# A minibinder against a gammaproteobacterial adenine methyltransferase

The surface of this adenine methyltransferase that the binder covers consists mostly of loops, with a few helical residues, and mixes aromatic, aliphatic and charged side chains. Across it lies a 66-residue minibinder with three helices and a short tail.

Target: MTKANSNKLAYIGAKPGTSEEKKRDSDAWFTPPEYIDSVRTVLGGIDLDPFSSERANEIVRATKIFTIDNSAFDNDWNVGDKVKVFMNPPYSAGLCGRSVNRFIDQYDAHKFVEGIVLANNATDTRWFSALVNHCSAICFTNHRISFWNADRKNISGNTRGQAFFYFGKNSMKFKKTFEKHGFVMFPAK

Starting binder: GLTEEQQEFLEFMASQAPFVLRFAEGEAADLHKKAIELYNAGKYEEANEVFEEEQELDEAENRIDN

The predicted pose of the binder on its target:
């Protein structure tokens, strides 16, 4: 029987431990190091990963994580001084939209000062519009993130890339750091 | 059997179960629960069909035009 290293369908960093037999077998689910390095460069470190696990955090290395047992929906995101957030949300059953709304609410309430969201390009959804309408900058990747989707497309039958949404006051730093990954846009106000 | 693409979709949807079972409510979440029961029973083609139904409902509910 072939141990299918199934493309976990362009859902980057999503719950690597859920298929977990092991630490290494989740490589197909986590955000490739080059993107995490860029996130760290922009944010100066990652204080909170709100939809994480101990396994996922072996890659992201956030100072604090929220998990299914200590939920981002139930906890205040003000977990330190000048908190910096990196979020890759769950997608099923309306959870992506709920996670995006939580992120925006916590940002608008000043519970954290900067953040980056990694999400699929689902331009016809209300949660994607919410990210666009509230973010400071967007990077649309110029190819699929190969690590977690090296040779497979999204199951929905459409080719999808990902986008990074920057929330904060350092949009030019975000642009300079992320332009190697794709096209950086600033939403018109 | 399932195609390779269907297997990837099945595995992705099943991986969402910890969050869905604890935090989601509504018709899409109910479909997820049904699909997970089928998945855990080894009925993968049936689970895949229910996950496909869940995704279609979820996409329709998230679409901009109302």
């Amino acid at each position: 029987m072939t141990k299918a290293n199934s493309n976990k369908l362009a859902y980057i960093g999503a719950k690597p431990g859920t298929s977990e037999e092991k630490k290494r077998d989740s490589d197909a689910w986590f955000t490739p190091p080059e993107y995490i390095d860029s996130v760290r460069t922009v944010l100066g470190g990652i204080d909170l990963d709100p939809f994480s696990s101990e396994r996922a955090n072996e890659i992201v290395r956030a100072t604090k994580i929220f998990t299914i047992d200590n939920s981002a929906f139930d906890n205040d995101w003000n977990v330190g001084d000048k908190v910096k957030v990196f979020m890759n949300p769950p997608y099923s059953a309306g959870l992506c939209g709920r996670s995006v709304n939580r992120f925006i609410d916590q940002y608008d309430a000043h519970k954290f000062v900067e953040g980056i969201v990694l999400a699929n390009n689902a331009t016809d959804t209300r949660w994607f519009s919410a990210l666009v309408n509230h973010c400071s900058a967007i990077c649309f990747t110029n190819h699929r993130i190969s690590f977690w989707n090296a040779d497979r497309k999204n199951i929905s039958g459409n080719t999808r890339g990902q986008a990074f949404f920057y929330f904060g006051k350092n949009s030019m730093k975000f642009k300079k750091t992320f332009e190697k990954h794709g096209f950086v846009m600033f939403p018109a106000k | 059997g399932l195609t390779e693409e269907q297997q990837e979709f099945l595995e992705f949807m099943a991986s969402q179960a910890p969050f869905v079972l604890r935090f989601a409510e509504g018709e899409a979440a109910d479909l997820h629960k049904k699909a997970i029961e089928l998945y855990n029973a080894g009925k993968y083609e049936e689970a895949n069909e229910v996950f496909e139904e869940e995704q279609e409902l979820d996409e329709a509910e998230n679409r901009i035009d109302n």

All structures and changes in binding here come from computer predictions, not laboratory measurements. Each design is compared with its parent, the best design so far. Residues belong to the binder unless marked as the target's.

## The helical binding face

Problem: What is your verdict on P18R with F19N: a help, a hindrance, or neither?

Solution: A large predicted hindrance. In the parent's first helix, P18 rests on target T18 and I68, and F19 on target K15, F51, I68 and P90. The variant cannot be placed reliably. Polar replacements may suit this largely nonpolar patch poorly, though neither mutation can be singled out.

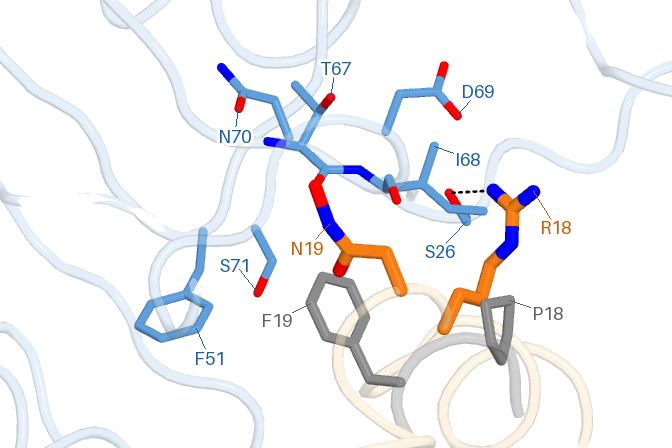
F19N and P18R near target F51, I68 and D69, with old side chains gray, new ones orange and target residues blue. The close-ups each come from a single predicted structure, whose polar contacts are dashed; some don't hold up in repeat predictions, and the text doesn't count them.

Problem: The A28L, A29E variant and the parent bind about equally. True or false?

Solution: False; predicted binding is worse. In helix 2, L28 still meets target A93, while E29 loses alanine's faint contact with it. The binder shifts, and A24 leaves target L95. The added bulk may disturb a close fit.

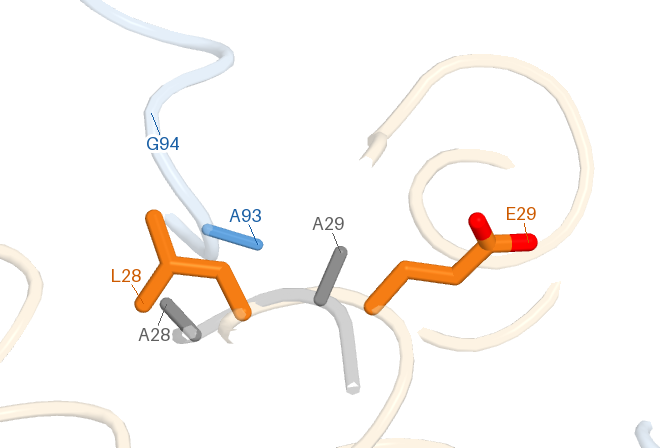
A28L and A29E beside target A93 and G94.

Problem: Should I expect F19M with A28P to boost binding?

Solution: No, expect a steep decline. No dependable pose emerges. Methionine removes the ring lying against target F51 and P90, and proline may distort helix 2 beside target A93. Either could be responsible.

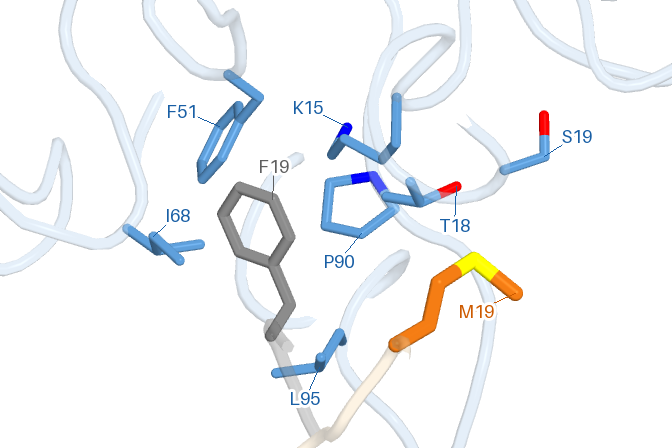
F19M, overlaid on the parent's pose, near target F51, I68 and P90.

Problem: Do E54Y and D58E together help, hinder, or do neither?

Solution: They hinder predicted binding. These helix 3 positions keep their hydrogen bonds to the backbone of target A93 and G94, and Y54 also leans on target A93. However, V20 loses target S92 and A28 loses target A93, suggesting that the longer side chains displace the binder.

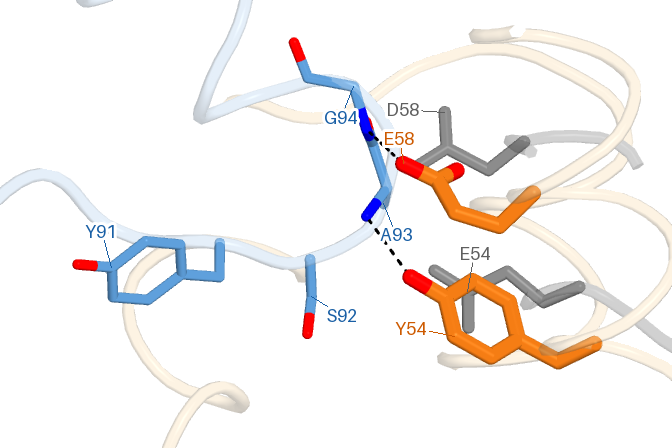
D58E and E54Y beside target S92, A93 and G94.

Problem: E8L with V20N leaves binding about unchanged. True or false?

Solution: False; predicted binding is far worse, and the binder's placement is uncertain. In helix 1, E8 only grazes target N7 and I155, whereas V20 sits against target S92 and A93. Burying a polar asparagine there may be costly, but its effect is not isolated.

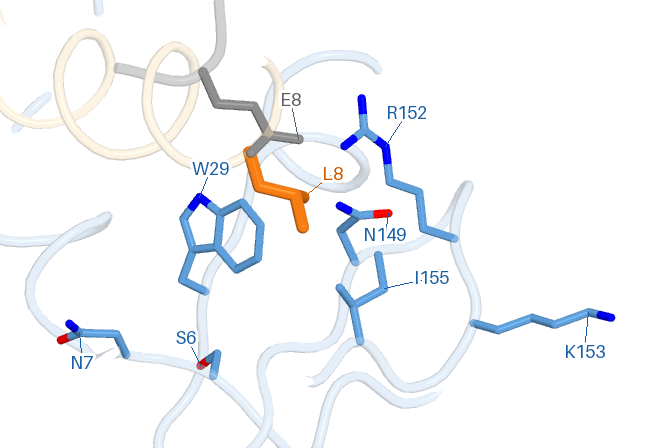
E8L near target N7, W29 and I155.

Problem: Should I expect E11K with Q16L to strengthen binding?

Solution: No, expect a large drop. On the parent's helix 1, E11 has no consistent partner, while Q16 hydrogen-bonds to the backbone of target Y91. Leucine cannot make that bond, a plausible cause, although the variant has no trustworthy pose to inspect.

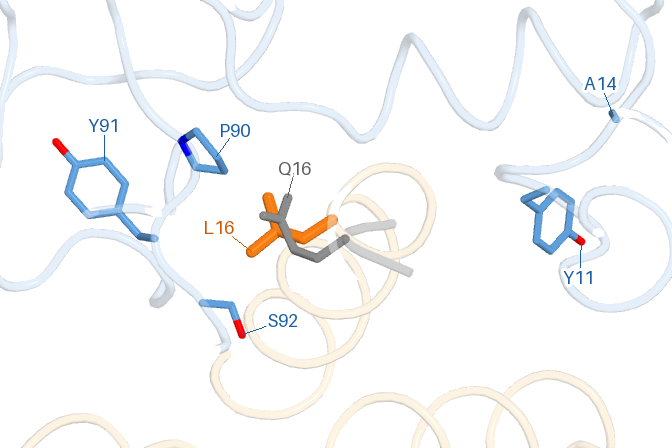
Q16L near target P90, Y91 and S92.

Problem: Is F19Y a help, a hindrance, or neither?

Solution: A large predicted help, and this design replaces the starting binder as parent. The ring stays against target F51, I68 and P90 but leaves target K15. As the binder shifts, D58 takes over from E54 in bonding to the backbone of target A93. Tyrosine's hydroxyl may suit the patch's polar edge, but these contacts do not fully explain the gain.

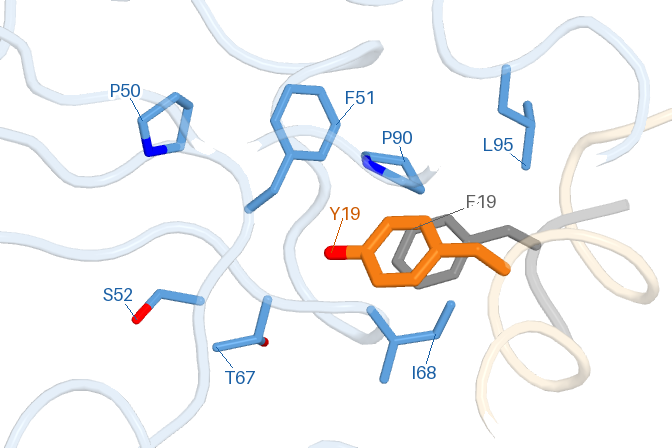
F19Y among target F51, I68 and P90.

## Helix 3 and the tail

Problem: The D58N variant binds about as well as its parent. True or false?

Solution: False; modelled binding is worse. N58 keeps the hydrogen bond to the backbone of target G94, but gives up target A93 and bonds to the backbone of target Y91. A carboxylate, whose oxygens both accept hydrogen bonds, may match this loop better than an amide.

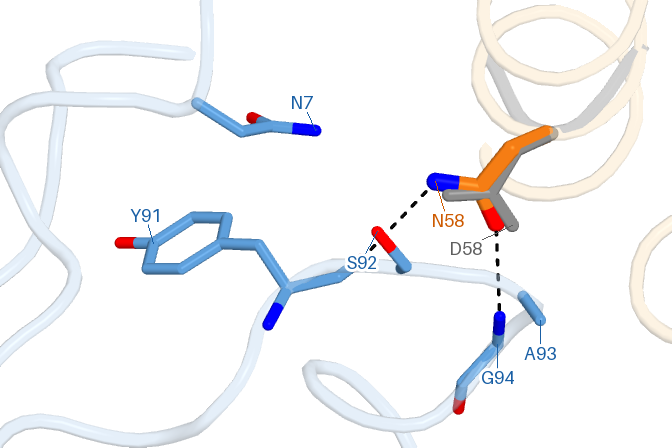
D58N beside target Y91, A93 and G94.

Problem: Should I expect N62G to improve binding?

Solution: No, expect a sharp decline. This tail residue keeps its backbone hydrogen bond with target R126 but loses its packing against target T125 and W127, and P18 slips off target I68. The missing side chain and glycine's flexibility probably loosen the tail.

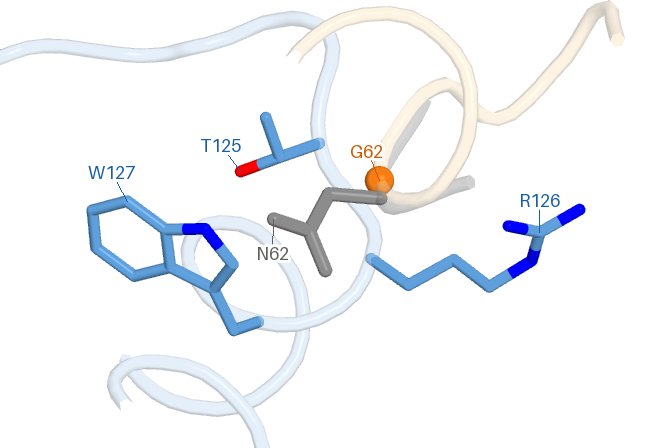
N62G beside target T125, R126 and W127.

Problem: How would you judge E5L with R63D: help, hindrance, or neither?

Solution: Neither, by prediction, so the parent stays. L5 in helix 1 merely brushes target T159. In the tail, D63 replaces a salt bridge to target D124 with a like-charge pairing, yet its backbone still bonds to target R126. The backbone may matter more than the charge here.

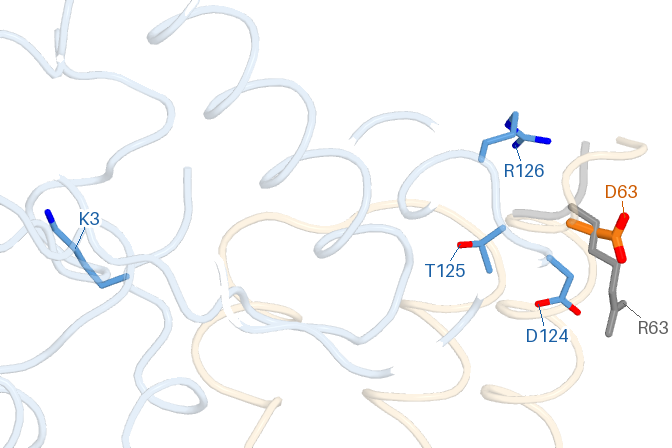
R63D near target D124 and R126.

## The central patch and its rim

Problem: Y19F with E59F makes little difference to binding. True or false?

Solution: False; predicted binding weakens. F19 lacks the hydroxyl and loses target I68. F59 in helix 3 reaches target D124 and T125, which glutamate does not, while R63 loses its salt bridge. Undoing F19Y could account for the decline, leaving the effect of E59F unclear.

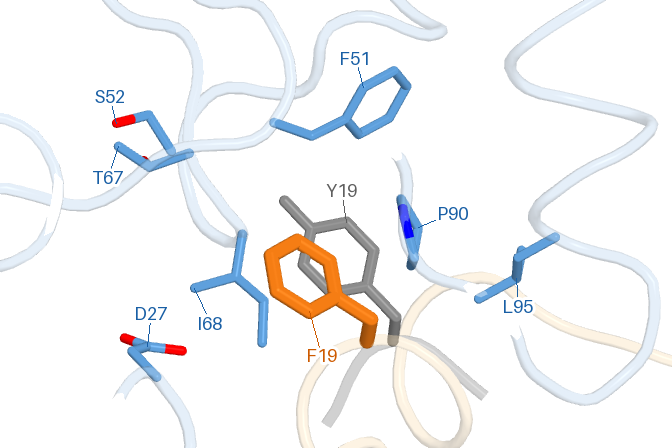
Y19F among target F51, I68 and P90.

Problem: Should I expect a boost from A24M?

Solution: No, expect a decline. In the loop after helix 1, alanine touches target L95, and methionine adds target G94 and R98. But the binder moves, and Y19 trades target P90 for target F73 and L95. The larger residue seems to unseat the tyrosine.

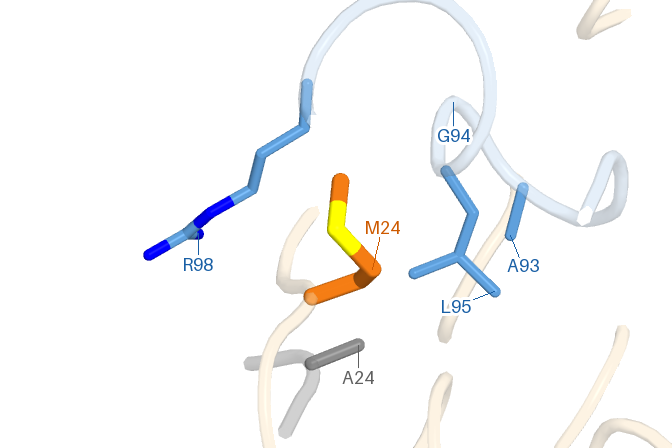
A24M beside target G94, L95 and R98.

Problem: Would E11M with Q16W help, hinder, or do neither?

Solution: The pair is predicted to hinder greatly. M11 settles on target A14 and K15, where glutamate only skims the surface. W16 lies against target P90, Y91 and S92, but glutamine's hydrogen bonds to that loop vanish, as does D58's to target A93. Extra packing apparently cannot replace them.

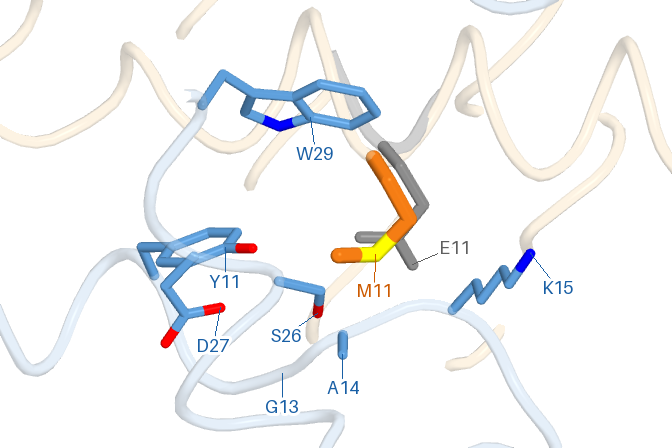
E11M near target A14, K15 and W29.

Problem: The Y44V variant and the parent bind about equally. True or false?

Solution: False; computed binding is worse. Y44 in helix 3 rests on target P16, while valine makes no lasting contact. Aromatic rings pair well with proline, and valine is probably too short to reach.

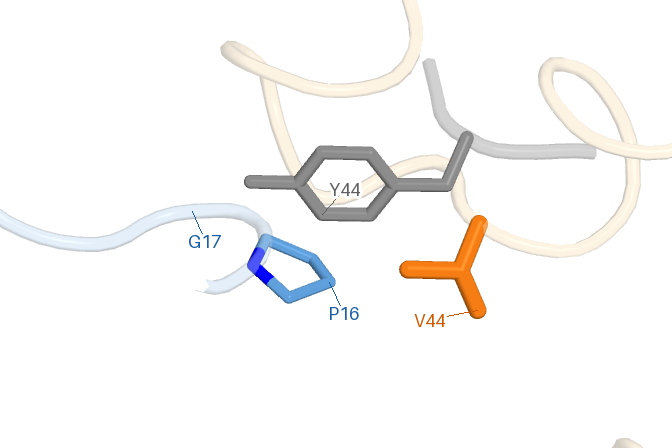
Y44V near target P16 and G17.

## The tail's side chains

Problem: Should I expect E5I with N62E to boost binding?

Solution: No, expect little change, and neither mutation is kept. Position 5 stays clear of the target. E62 preserves asparagine's packing against target T125 and W127 and its backbone bond with target R126. Alongside N62G, this suggests that having a side chain here matters more than its charge.

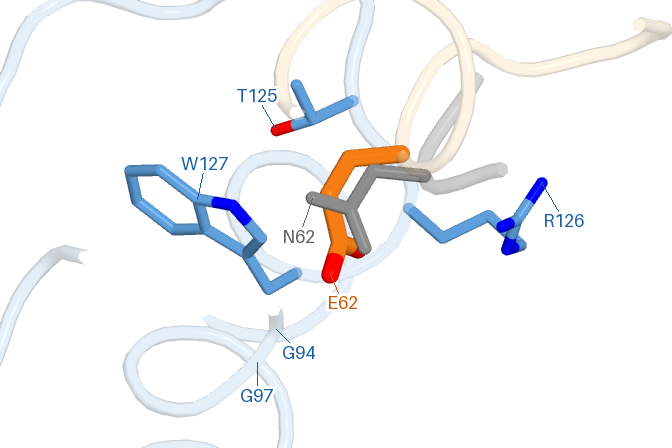
N62E beside target T125, R126 and W127.

Problem: Your verdict on E61Q with R63L: a help, a hindrance, or neither?

Solution: Neither, according to the prediction, so the parent stands. The backbone at each position still bonds to target R126, and L63 lies against target D124 without arginine's salt bridge. As with R63D, that bridge appears dispensable.

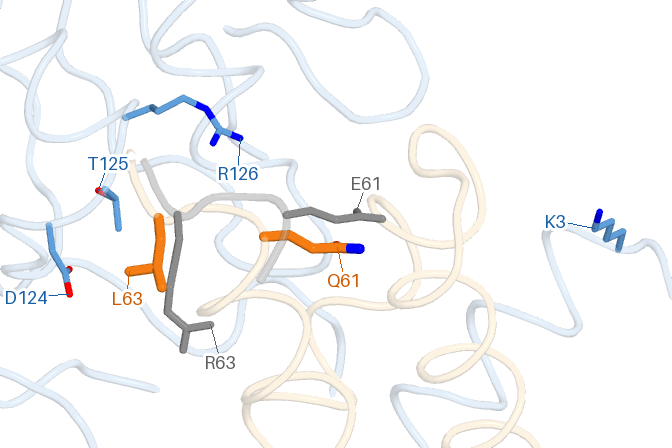
R63L and E61Q near target D124, T125 and R126.

## Helices 1 and 3 against the target's loops

Problem: Y19F with D58K leaves binding about the same. True or false?

Solution: False; predicted binding is far worse, with no reliable pose. The tyrosine hydroxyl is gone, and a long, positive lysine is probably a poor substitute for the aspartate bonded to the backbone of target A93 and G94. Their shares of the loss cannot be separated.

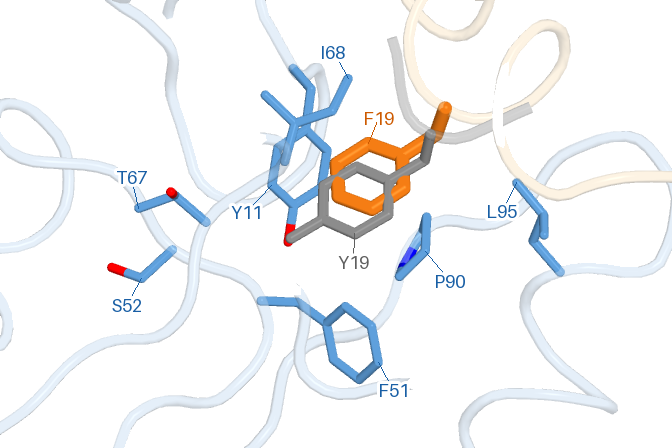
Y19F near target F51, I68 and P90.

Problem: Should I expect E8Q with A14V to boost binding?

Solution: Yes, a boost is predicted, and both helix 1 mutations are kept. Whereas E8 hardly reaches target W29, Q8 nestles against target N154, I155 and S156. V14 gains a faint contact with target I12. The binder shifts, bringing E11 onto target I155 and F12 onto target F147. A neutral amide may settle against this loop more readily than a carboxylate, but neither mutation is tested alone.

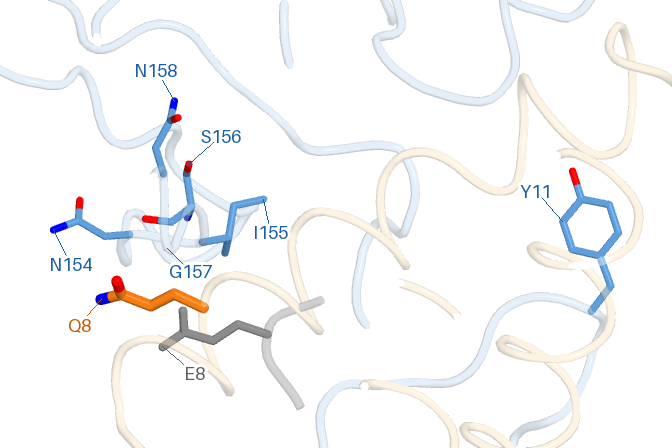
E8Q beside target N154, I155 and S156.

## The whole interface

The best design carries E8Q, A14V and F19Y. It is predicted to bind far better than the starting binder, with a confidently modelled interface.

Final binder: GLTEEQQQFLEFMVSQAPYVLRFAEGEAADLHKKAIELYNAGKYEEANEVFEEEQELDEAENRIDN

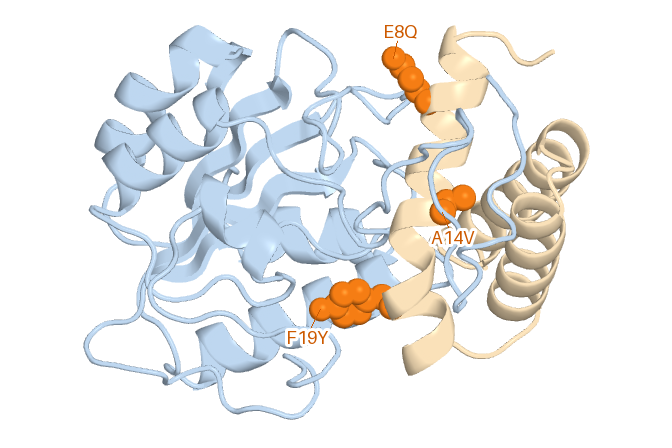
The final complex, with the target pale blue, the binder pale orange and side chains that differ from the start as orange spheres.

The predictions favor tyrosine at position 19, which in the final model lies against target W29, F51, I68 and P90 and hydrogen-bonds to the backbone of target I68. The unmutated F12 and F23 add aromatic packing on either side. Along target Y91 to G94, they favor polar side chains that bond to backbone, namely Q16 and D58, with the compact V20, A24 and A28 close by. At the rim, they favor Y44 and the combination of Q8 with V14.

The tail appears to hold target D124 to W127 through backbone bonds and a packed side chain at position 62, and it tolerates the charge changes tried at positions 61 to 63. The predictions argue against glycine at 62, extra bulk at 24 and replacing D58. Less certainly, since the mutations come in pairs, they also argue against removing the ring at 19, making 16 hydrophobic, making 20 polar or enlarging 28.